Scientist: A histidine on a helix of the target, a DUF5678 domain-containing protein, sits beside a patch of hydrophobic and basic strand residues. Our binder is a nanobody, numbered sequentially along its chain.

Target: MTFFESERATYHANYEALLVHEGKFVAIKGETIAGVRQTYDQVVELGYERFGPVPFLVKRIRLEDDTTSHFIRP

Starting nanobody: QVQLQESGGGLVQAGGSLTLSCAVSGLTISTYTMGWFRQAPGKEREFVAAINWRDGSTYYTDSVKGRFTISRDNAKNTVFLQMNSLKPEDTAVYYCAASNLPHLPDGPGEDDFAYWGQGTQVTVSS

The two are predicted to dock like this:
């Protein structure tokens, strides 16, 4: 089961640009990024302001680590 | 290295006009949302104006609508803020900023911008 598949695709398609804001939170609906904010609550407020009372993705912007590399290296 | 350098600030009497300029190097402004923020003494930095790179849409904080105009010259890689009918309340350090985020909403916040200038002082005397 996949939910927010479009929004996750938007996140990954914009990952390099978003990573400039690493540690902040982003709100996404469809292909639209509402913006980034320092805290979860602030970005949720932004999401309601821009998208209205609809489901949207909120995600912390973080550097993706390759934990599989750490796990399987001899 | 990205550099944003503001100029054109100074002392002006209430009712007067100033044009601020922001010369940009290290990025091409035609692919960035450019904005102006200001910080008055003892206050948080606040959004003033922005121009979206994609469609050229402009956004203004309510207190400057009808008085301030943001514009850009992509060939000179420069952003402008025309300030008319200046009031003492407009006294602040004005900062140019750039955001690499796509599809920024109306009235973007300080957190949406990754690159900042050093600021230029605007003082409006009564």
């Amino acid at each position: 089961m996949t939910f927010f598949e479009s929004e996750r695709a938007t996140y990954h398609a914009n990952y390099e640009a978003l990573l400039v804001h690493e540690g902040k939170f982003v709100a996404i609906k469809g292909e639209t990024i509402a913006g980034v904010r320092q805290t979860y609550d602030q970005v949720v407020e932004l999401g309601y302001e821009r998208f209205g009372p609809v489901p949207f993705l909120v995600k912390r912007i973080r550097l993706e680590d390759d934990t599989t590399s750490h796990f399987i290296r001899p | 290295q990205v550099q944003l350098q503001e100029s054109g600030g100074g002392l002006v009497q209430a009712g007067g006009s100033l044009t601020l300029s922001c010369a940009v190097s290290g990025l091409t402004i035609s692919t960035y949302t450019m904005g102006w923020f200001r910080q008055a003494p003892g206050k948080e930095r606040e959004f003033v104006a922005a121009i979206n790179w994609r469609d050229g849409s402009t956004y203004y904080t309510d207190s400057v609508k009808g008085r301030f105009t943001i514009s850009r010259d992509n060939a000179k890689n420069t952003v402008f803020l025309q300030m008319n009918s200046l009031k003492p309340e407009d006294t602040a350090v004005y900062y140019c900023a750039a955001s690499n985020l796509p599809h920024l909403p109306d009235g973007p916040g300080e957190d949406d911008f990754a690159y900042w200038g050093q600021g230029t002082q605007v003082t409006v005397s009564s």

How do they meet?

Colleague: All structures and binding effects here are computed, not measured. The nanobody uses its CDR3 loop, so residues from 99 to 114 are the binder's, and lower numbers the target's. The histidine, H21, contacts binder residues L101 and D111. This starting design is the baseline until a mutant outperforms it.

Scientist: What happens with L101→T and P105→A?

Colleague: The pair is predicted to impair binding severely, leaving no reliable pose. L101 packs against the target's H21 and V36, and P105 against A34. Both replacements offer less nonpolar surface, which may weaken that packing.

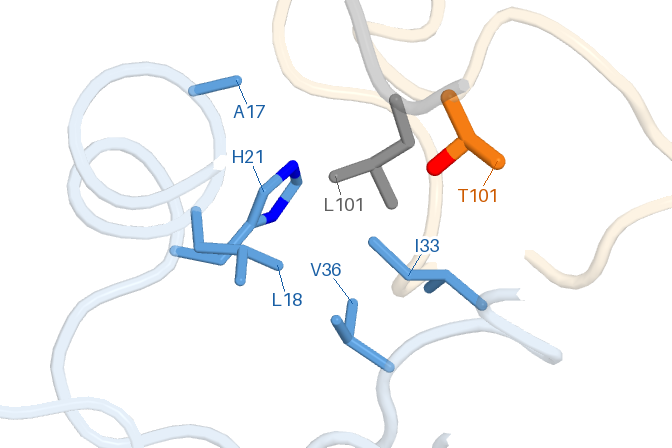
L101→T overlaid on the earlier pose near H21 and V36, with the old side chain gray, the new one orange and target residues blue. Throughout, dashed lines are the polar contacts of just the one model drawn; some don't hold up in repeat predictions, and the text doesn't count them.

Scientist: And S99→D with N100→R?

Colleague: This mutant is predicted to improve binding and becomes the baseline. S99 has no lasting contact, whereas D99 packs against H21 and hydrogen-bonds to it, a natural pairing of carboxylate and imidazole. R100 rests on A17, as N100 does. Meanwhile L101 trades V36 for A17 and L18, and D111 loses a hydrogen bond to the Q38 backbone. Neither substitution can be credited alone.

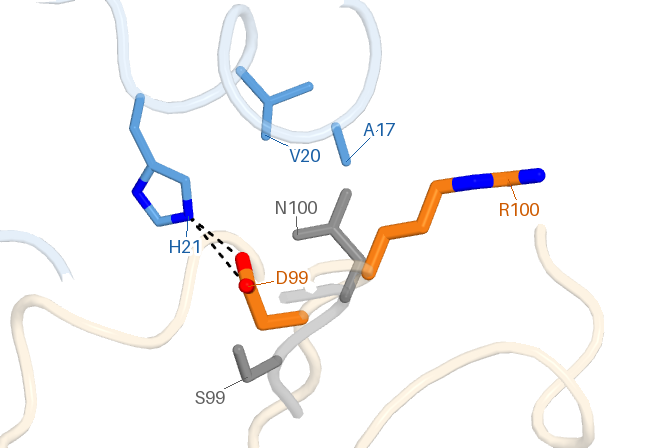
S99→D and N100→R beside target residues A17, V20 and H21.

Scientist: With those carried forward, what about P105→R and D112→L?

Colleague: Together they are predicted to impair binding badly, and the pose becomes uncertain. D112 forms a salt bridge with the target's R37 and a hydrogen bond to the V36 backbone, and leucine's side chain can do neither. P105 lies against A34 and R50, where an arginine might meet charge repulsion.

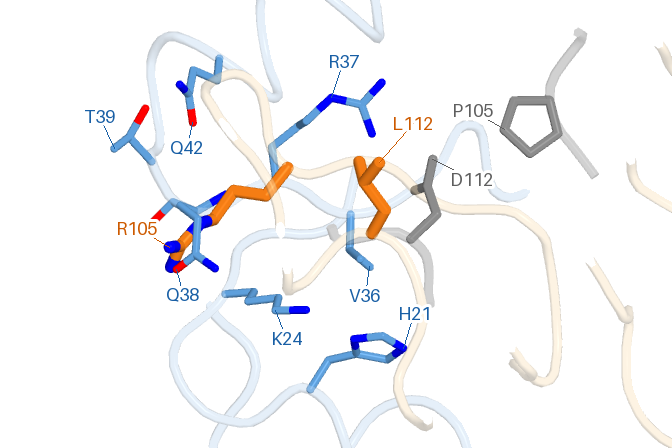
P105→R and D112→L overlaid on the earlier pose near V36, R37 and Q38.

Scientist: How do R100→Y and A114→L fare?

Colleague: They are predicted to impair binding sharply. R100 and A114 rest on the target helix at A17 and V20. An aromatic ring and a larger branched chain may fit poorly there, but without a dependable pose that is conjecture.

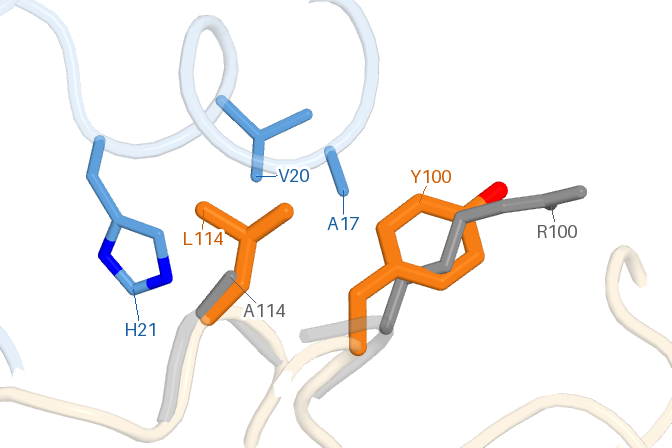
R100→Y and A114→L overlaid on the earlier pose near A17, V20 and H21.

Scientist: Suppose we take D106→N and F113→N.

Colleague: That is predicted to impair binding greatly, with no settled pose. D106 hydrogen-bonds to the target's R50 through its backbone, which asparagine could also do, although the favorable charge is gone. F113 only grazes H21 and K24, so its contacts explain little.

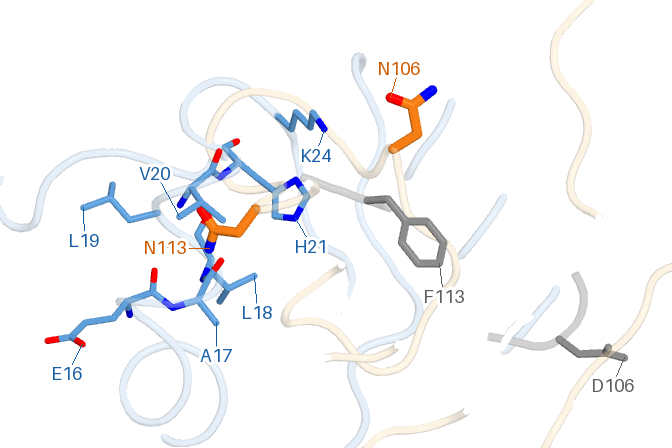
D106→N and F113→N overlaid on the earlier pose, with target residues including V20, H21 and K24.

Scientist: What do G107→A and D112→W do?

Colleague: This combination is predicted to impair binding heavily and gives no trustworthy pose. Tryptophan replaces the carboxylate that engages V36 and R37 with a bulky neutral ring. G107 only brushes R50, but alanine could restrict the bends available to the loop.

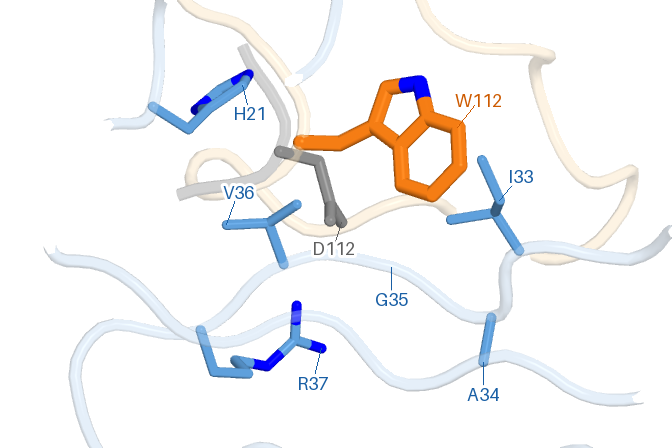
D112→W beside target residues G35, V36 and R37.

Scientist: And H103→S together with A114→Q?

Colleague: The mutant is predicted to impair binding by a wide margin, and its placement is unclear. H103 skims the target strand at T32 and I33, and serine has less reach. Glutamine puts a long polar chain where a methyl group meets V20, plausibly a poor match.

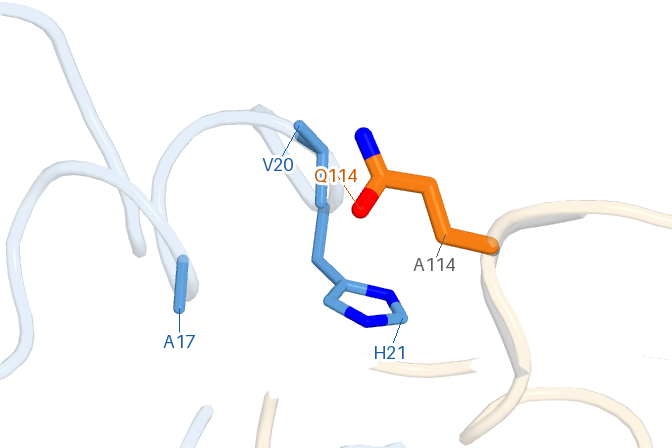
A114→Q overlaid on the earlier pose near A17, V20 and H21.

Scientist: What comes of G109→R and D112→N?

Colleague: They are predicted to impair binding strongly, with no credible pose. Asparagine keeps roughly the shape of D112 but cannot form its salt bridge with R37. G109 lies at the fringe of that same target arginine, so the pair may turn local attraction into repulsion.

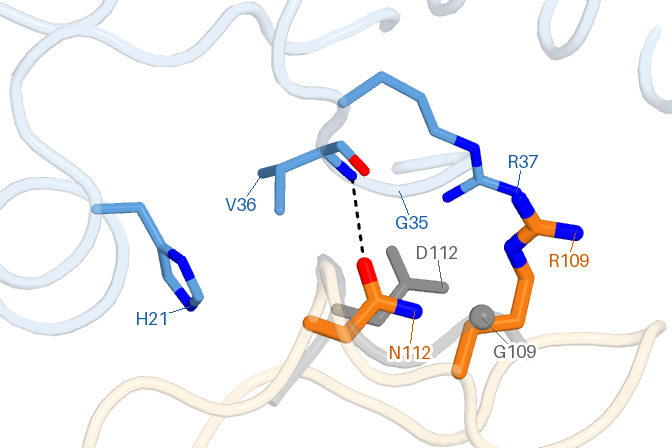
G109→R and D112→N beside target residues V36 and R37.

Scientist: How about D99→N with F113→H?

Colleague: Here the substitutions are predicted to impair binding severely, and no clear pose emerges. Asparagine could still hydrogen-bond to H21, though perhaps less strongly than D99. Histidine keeps a ring at 113 but makes it smaller and more polar. Either could be responsible.

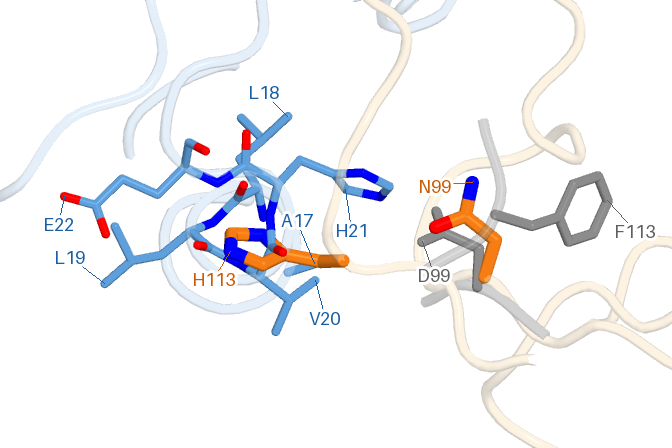
D99→N and F113→H overlaid on the earlier pose near V20, H21 and E22.

Scientist: What is the effect of P105→L and D111→G?

Colleague: The two are predicted to impair binding drastically, leaving the pose unresolved. D111 packs against R37 and Q38, hydrogen-bonds to Q38, and reaches K24 through its backbone. Glycine removes the side chain and may loosen that backbone. The effect of replacing P105, against A34 and R50, cannot be separated out.

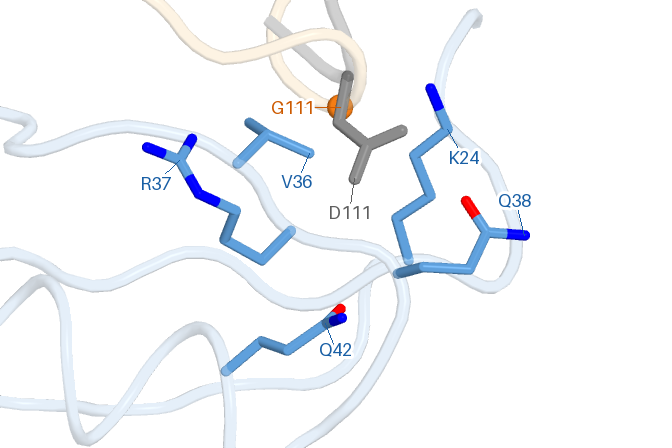
D111→G beside target residues K24, R37 and Q38.

Scientist: Consider L101→F and F113→E.

Colleague: That mutant is predicted to impair binding greatly and lacks a reliable pose. L101 fits against A17 and L18, where a rigid ring may be awkward. Glutamate at 113 might seem suited to nearby K24, but it gives up a large hydrophobic side chain.

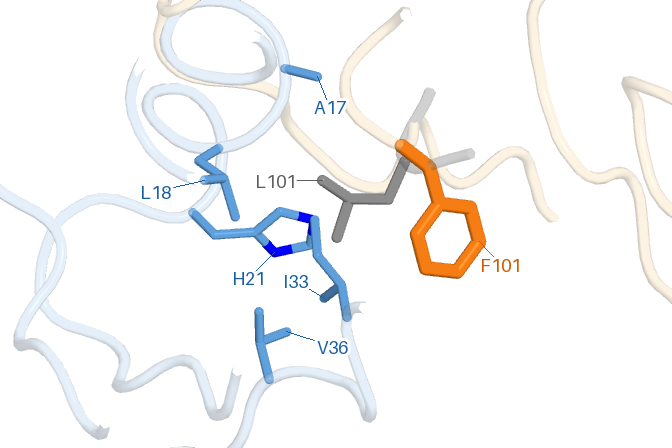
L101→F overlaid on the earlier pose near A17, L18 and H21.

Scientist: What about D99→T and P105→L?

Colleague: These are predicted to impair binding sharply, although a pose survives. T99 loses the hydrogen bond to H21 and hardly reaches it, while L105 keeps R50 but loses A34. L101 gains contacts with H21 and V36, and the D111 backbone bonds to H21, apparently without compensating. The result fits a role for the D99 carboxylate without isolating it.

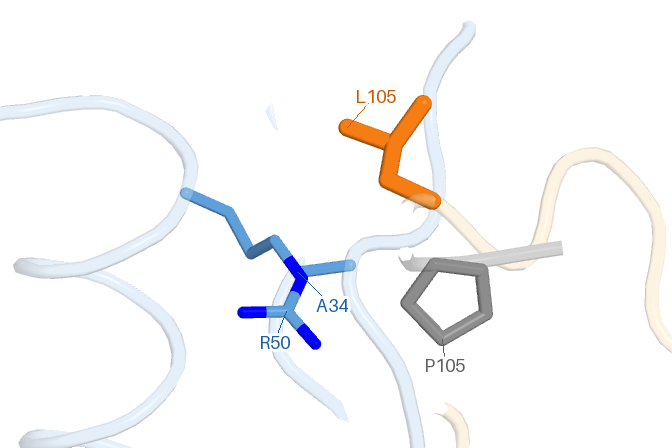
P105→L beside target residues A34 and R50.

Scientist: And if the substitutions are R100→S and F113→Y?

Colleague: Then they are predicted to impair binding badly, with no convincing pose. Serine lacks the long chain that R100 lays against A17. Tyrosine adds only a hydroxyl to a ring that scarcely meets the target, so the contacts say little about its part.

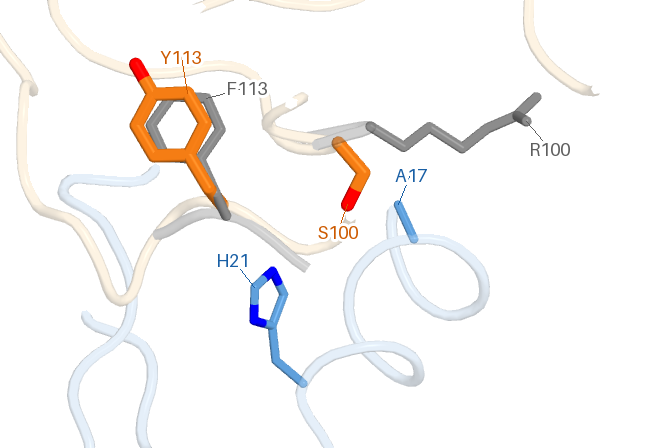
R100→S and F113→Y beside target residues A17 and H21.

Scientist: How does L101→F do alongside F113→W?

Colleague: This pairing is predicted to impair binding heavily, and the pose is again uncertain. Both side chains stay hydrophobic but grow, which could crowd the helix around A17, L18 and H21. F113 might also support the loop's own shape, though it is never changed alone.

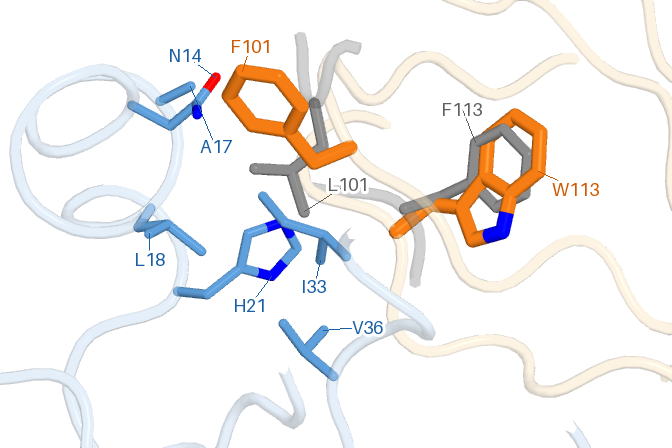
L101→F and F113→W overlaid on the earlier pose near A17, L18 and H21.

Scientist: What happens with H103→F and P105→L?

Colleague: They are predicted to improve binding greatly, and this mutant becomes the baseline. Where H103 only skims the strand, F103 packs against I33, a good hydrophobic match. The binder's L104 gains a backbone-to-backbone hydrogen bond with I33, and the G107 backbone bonds to R50.

L105 itself makes no lasting contact, giving up proline's hold on A34 and R50. Removing proline may let the loop settle along the strand, but P105→L also appears in two much poorer mutants, so its value may depend on its partner. The gain belongs to the pair.

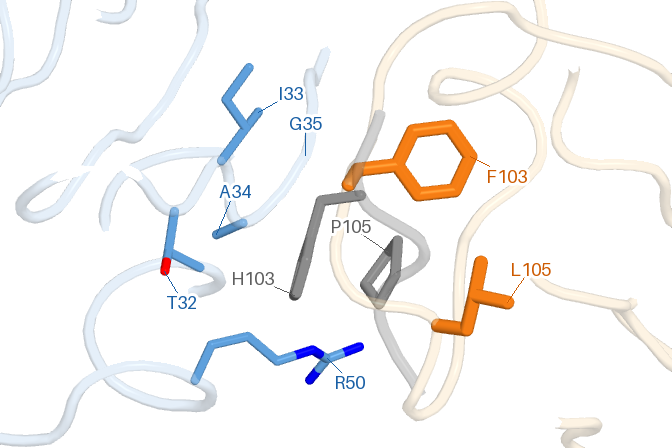
H103→F and P105→L beside target residues T32, I33, A34 and R50.

Scientist: Keeping those, what do P102→G and F113→D give?

Colleague: They are predicted to impair binding severely, and no dependable pose remains. P102 packs against I33 and stiffens the loop, and glycine offers neither packing nor rigidity. Aspartate also replaces the hydrophobic ring at 113, at the edge of H21 and K24, with a charge.

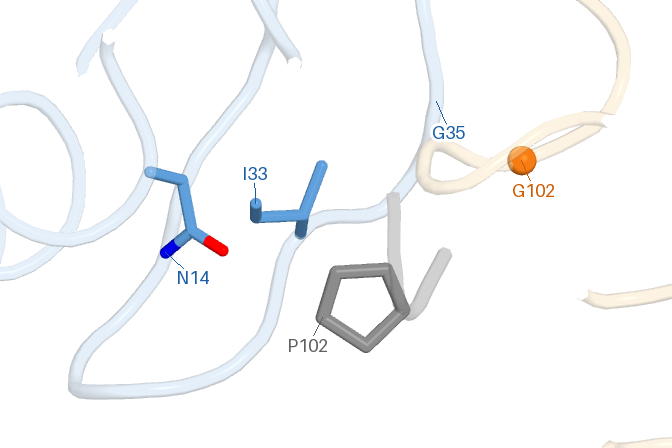
P102→G overlaid on the earlier pose near N14, I33 and G35.

Scientist: And D106→F with G109→D?

Colleague: The mutant is predicted to impair binding strongly, while retaining a pose. F106 still packs against R50, but the backbone hydrogen bonds to it from both 106 and 107 disappear. D109 now packs against R37, and D111 loses its own contact there. That suggests the new acid displaces an existing contact while the hold on R50 weakens.

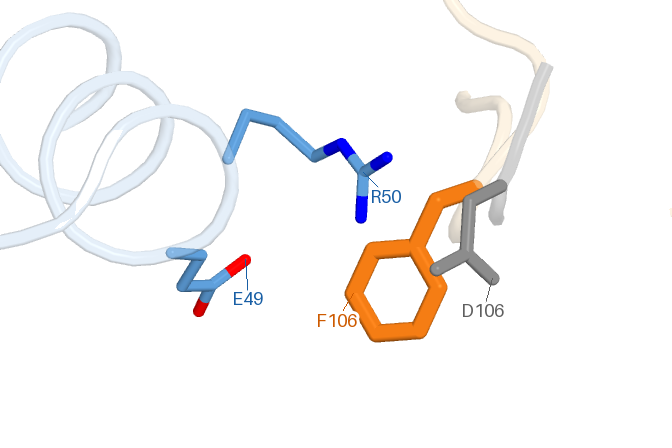
D106→F beside target residues E49 and R50.

Scientist: What about R100→S and L101→I?

Colleague: That pair is predicted to impair binding by a large margin. S100 hardly reaches A17, where R100 packs. I101 keeps A17 and L18 and adds H21 and I33, but the binder's L104 loses A34. Isoleucine branches closer to the backbone and might shift the loop, so touching more residues need not mean a better fit.

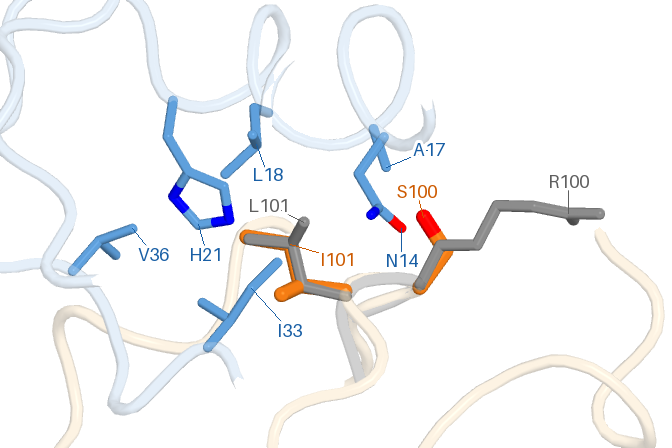
R100→S and L101→I beside target residues A17, L18, H21 and I33.

Scientist: Which design comes out best overall?

Colleague: The one carrying S99→D, N100→R, H103→F and P105→L. It has a confidently modelled interface and is predicted to bind far better than the start.

Its sequence: QVQLQESGGGLVQAGGSLTLSCAVSGLTISTYTMGWFRQAPGKEREFVAAINWRDGSTYYTDSVKGRFTISRDNAKNTVFLQMNSLKPEDTAVYYCAADRLPFLLDGPGEDDFAYWGQGTQVTVSS

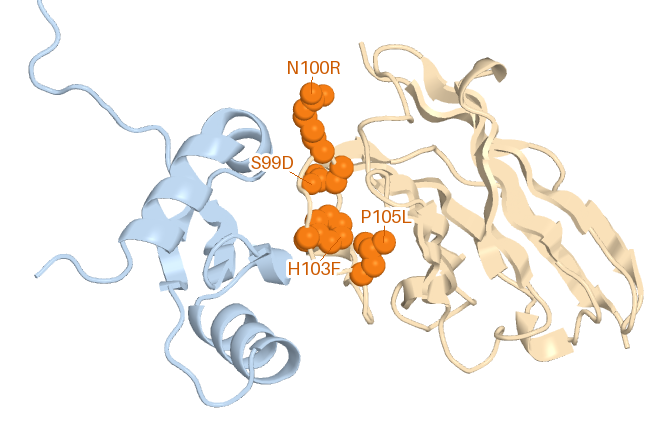
The final complex, with the target pale blue, the binder pale orange and side chains that differ from the start as orange spheres.

Scientist: So what does this target want from a binder?

Colleague: Along the target helix, the predictions favor aspartate at 99 for H21, arginine's long chain at 100 against A17, leucine at 101 against A17 and L18, and a small alanine at 114 beside V20. Along the strand, they favor hydrophobic residues: P102 and F103 on I33, and L104 against T32, A34 and R50, with its backbone bonded to I33. Leucine at 105 is favored in company with F103.

At the basic edge, they favor D106 and G107 offering their backbones to R50, D111 engaging K24, R37 and Q38, and D112 pairing with R37 and the V36 backbone.

They disfavor mutants that remove these aspartates, put a ring at 101, enlarge 114, or replace the loop's glycines, P102 or F113, even where direct contact is slight. Since every substitution comes paired with another, each preference at a single position remains an inference.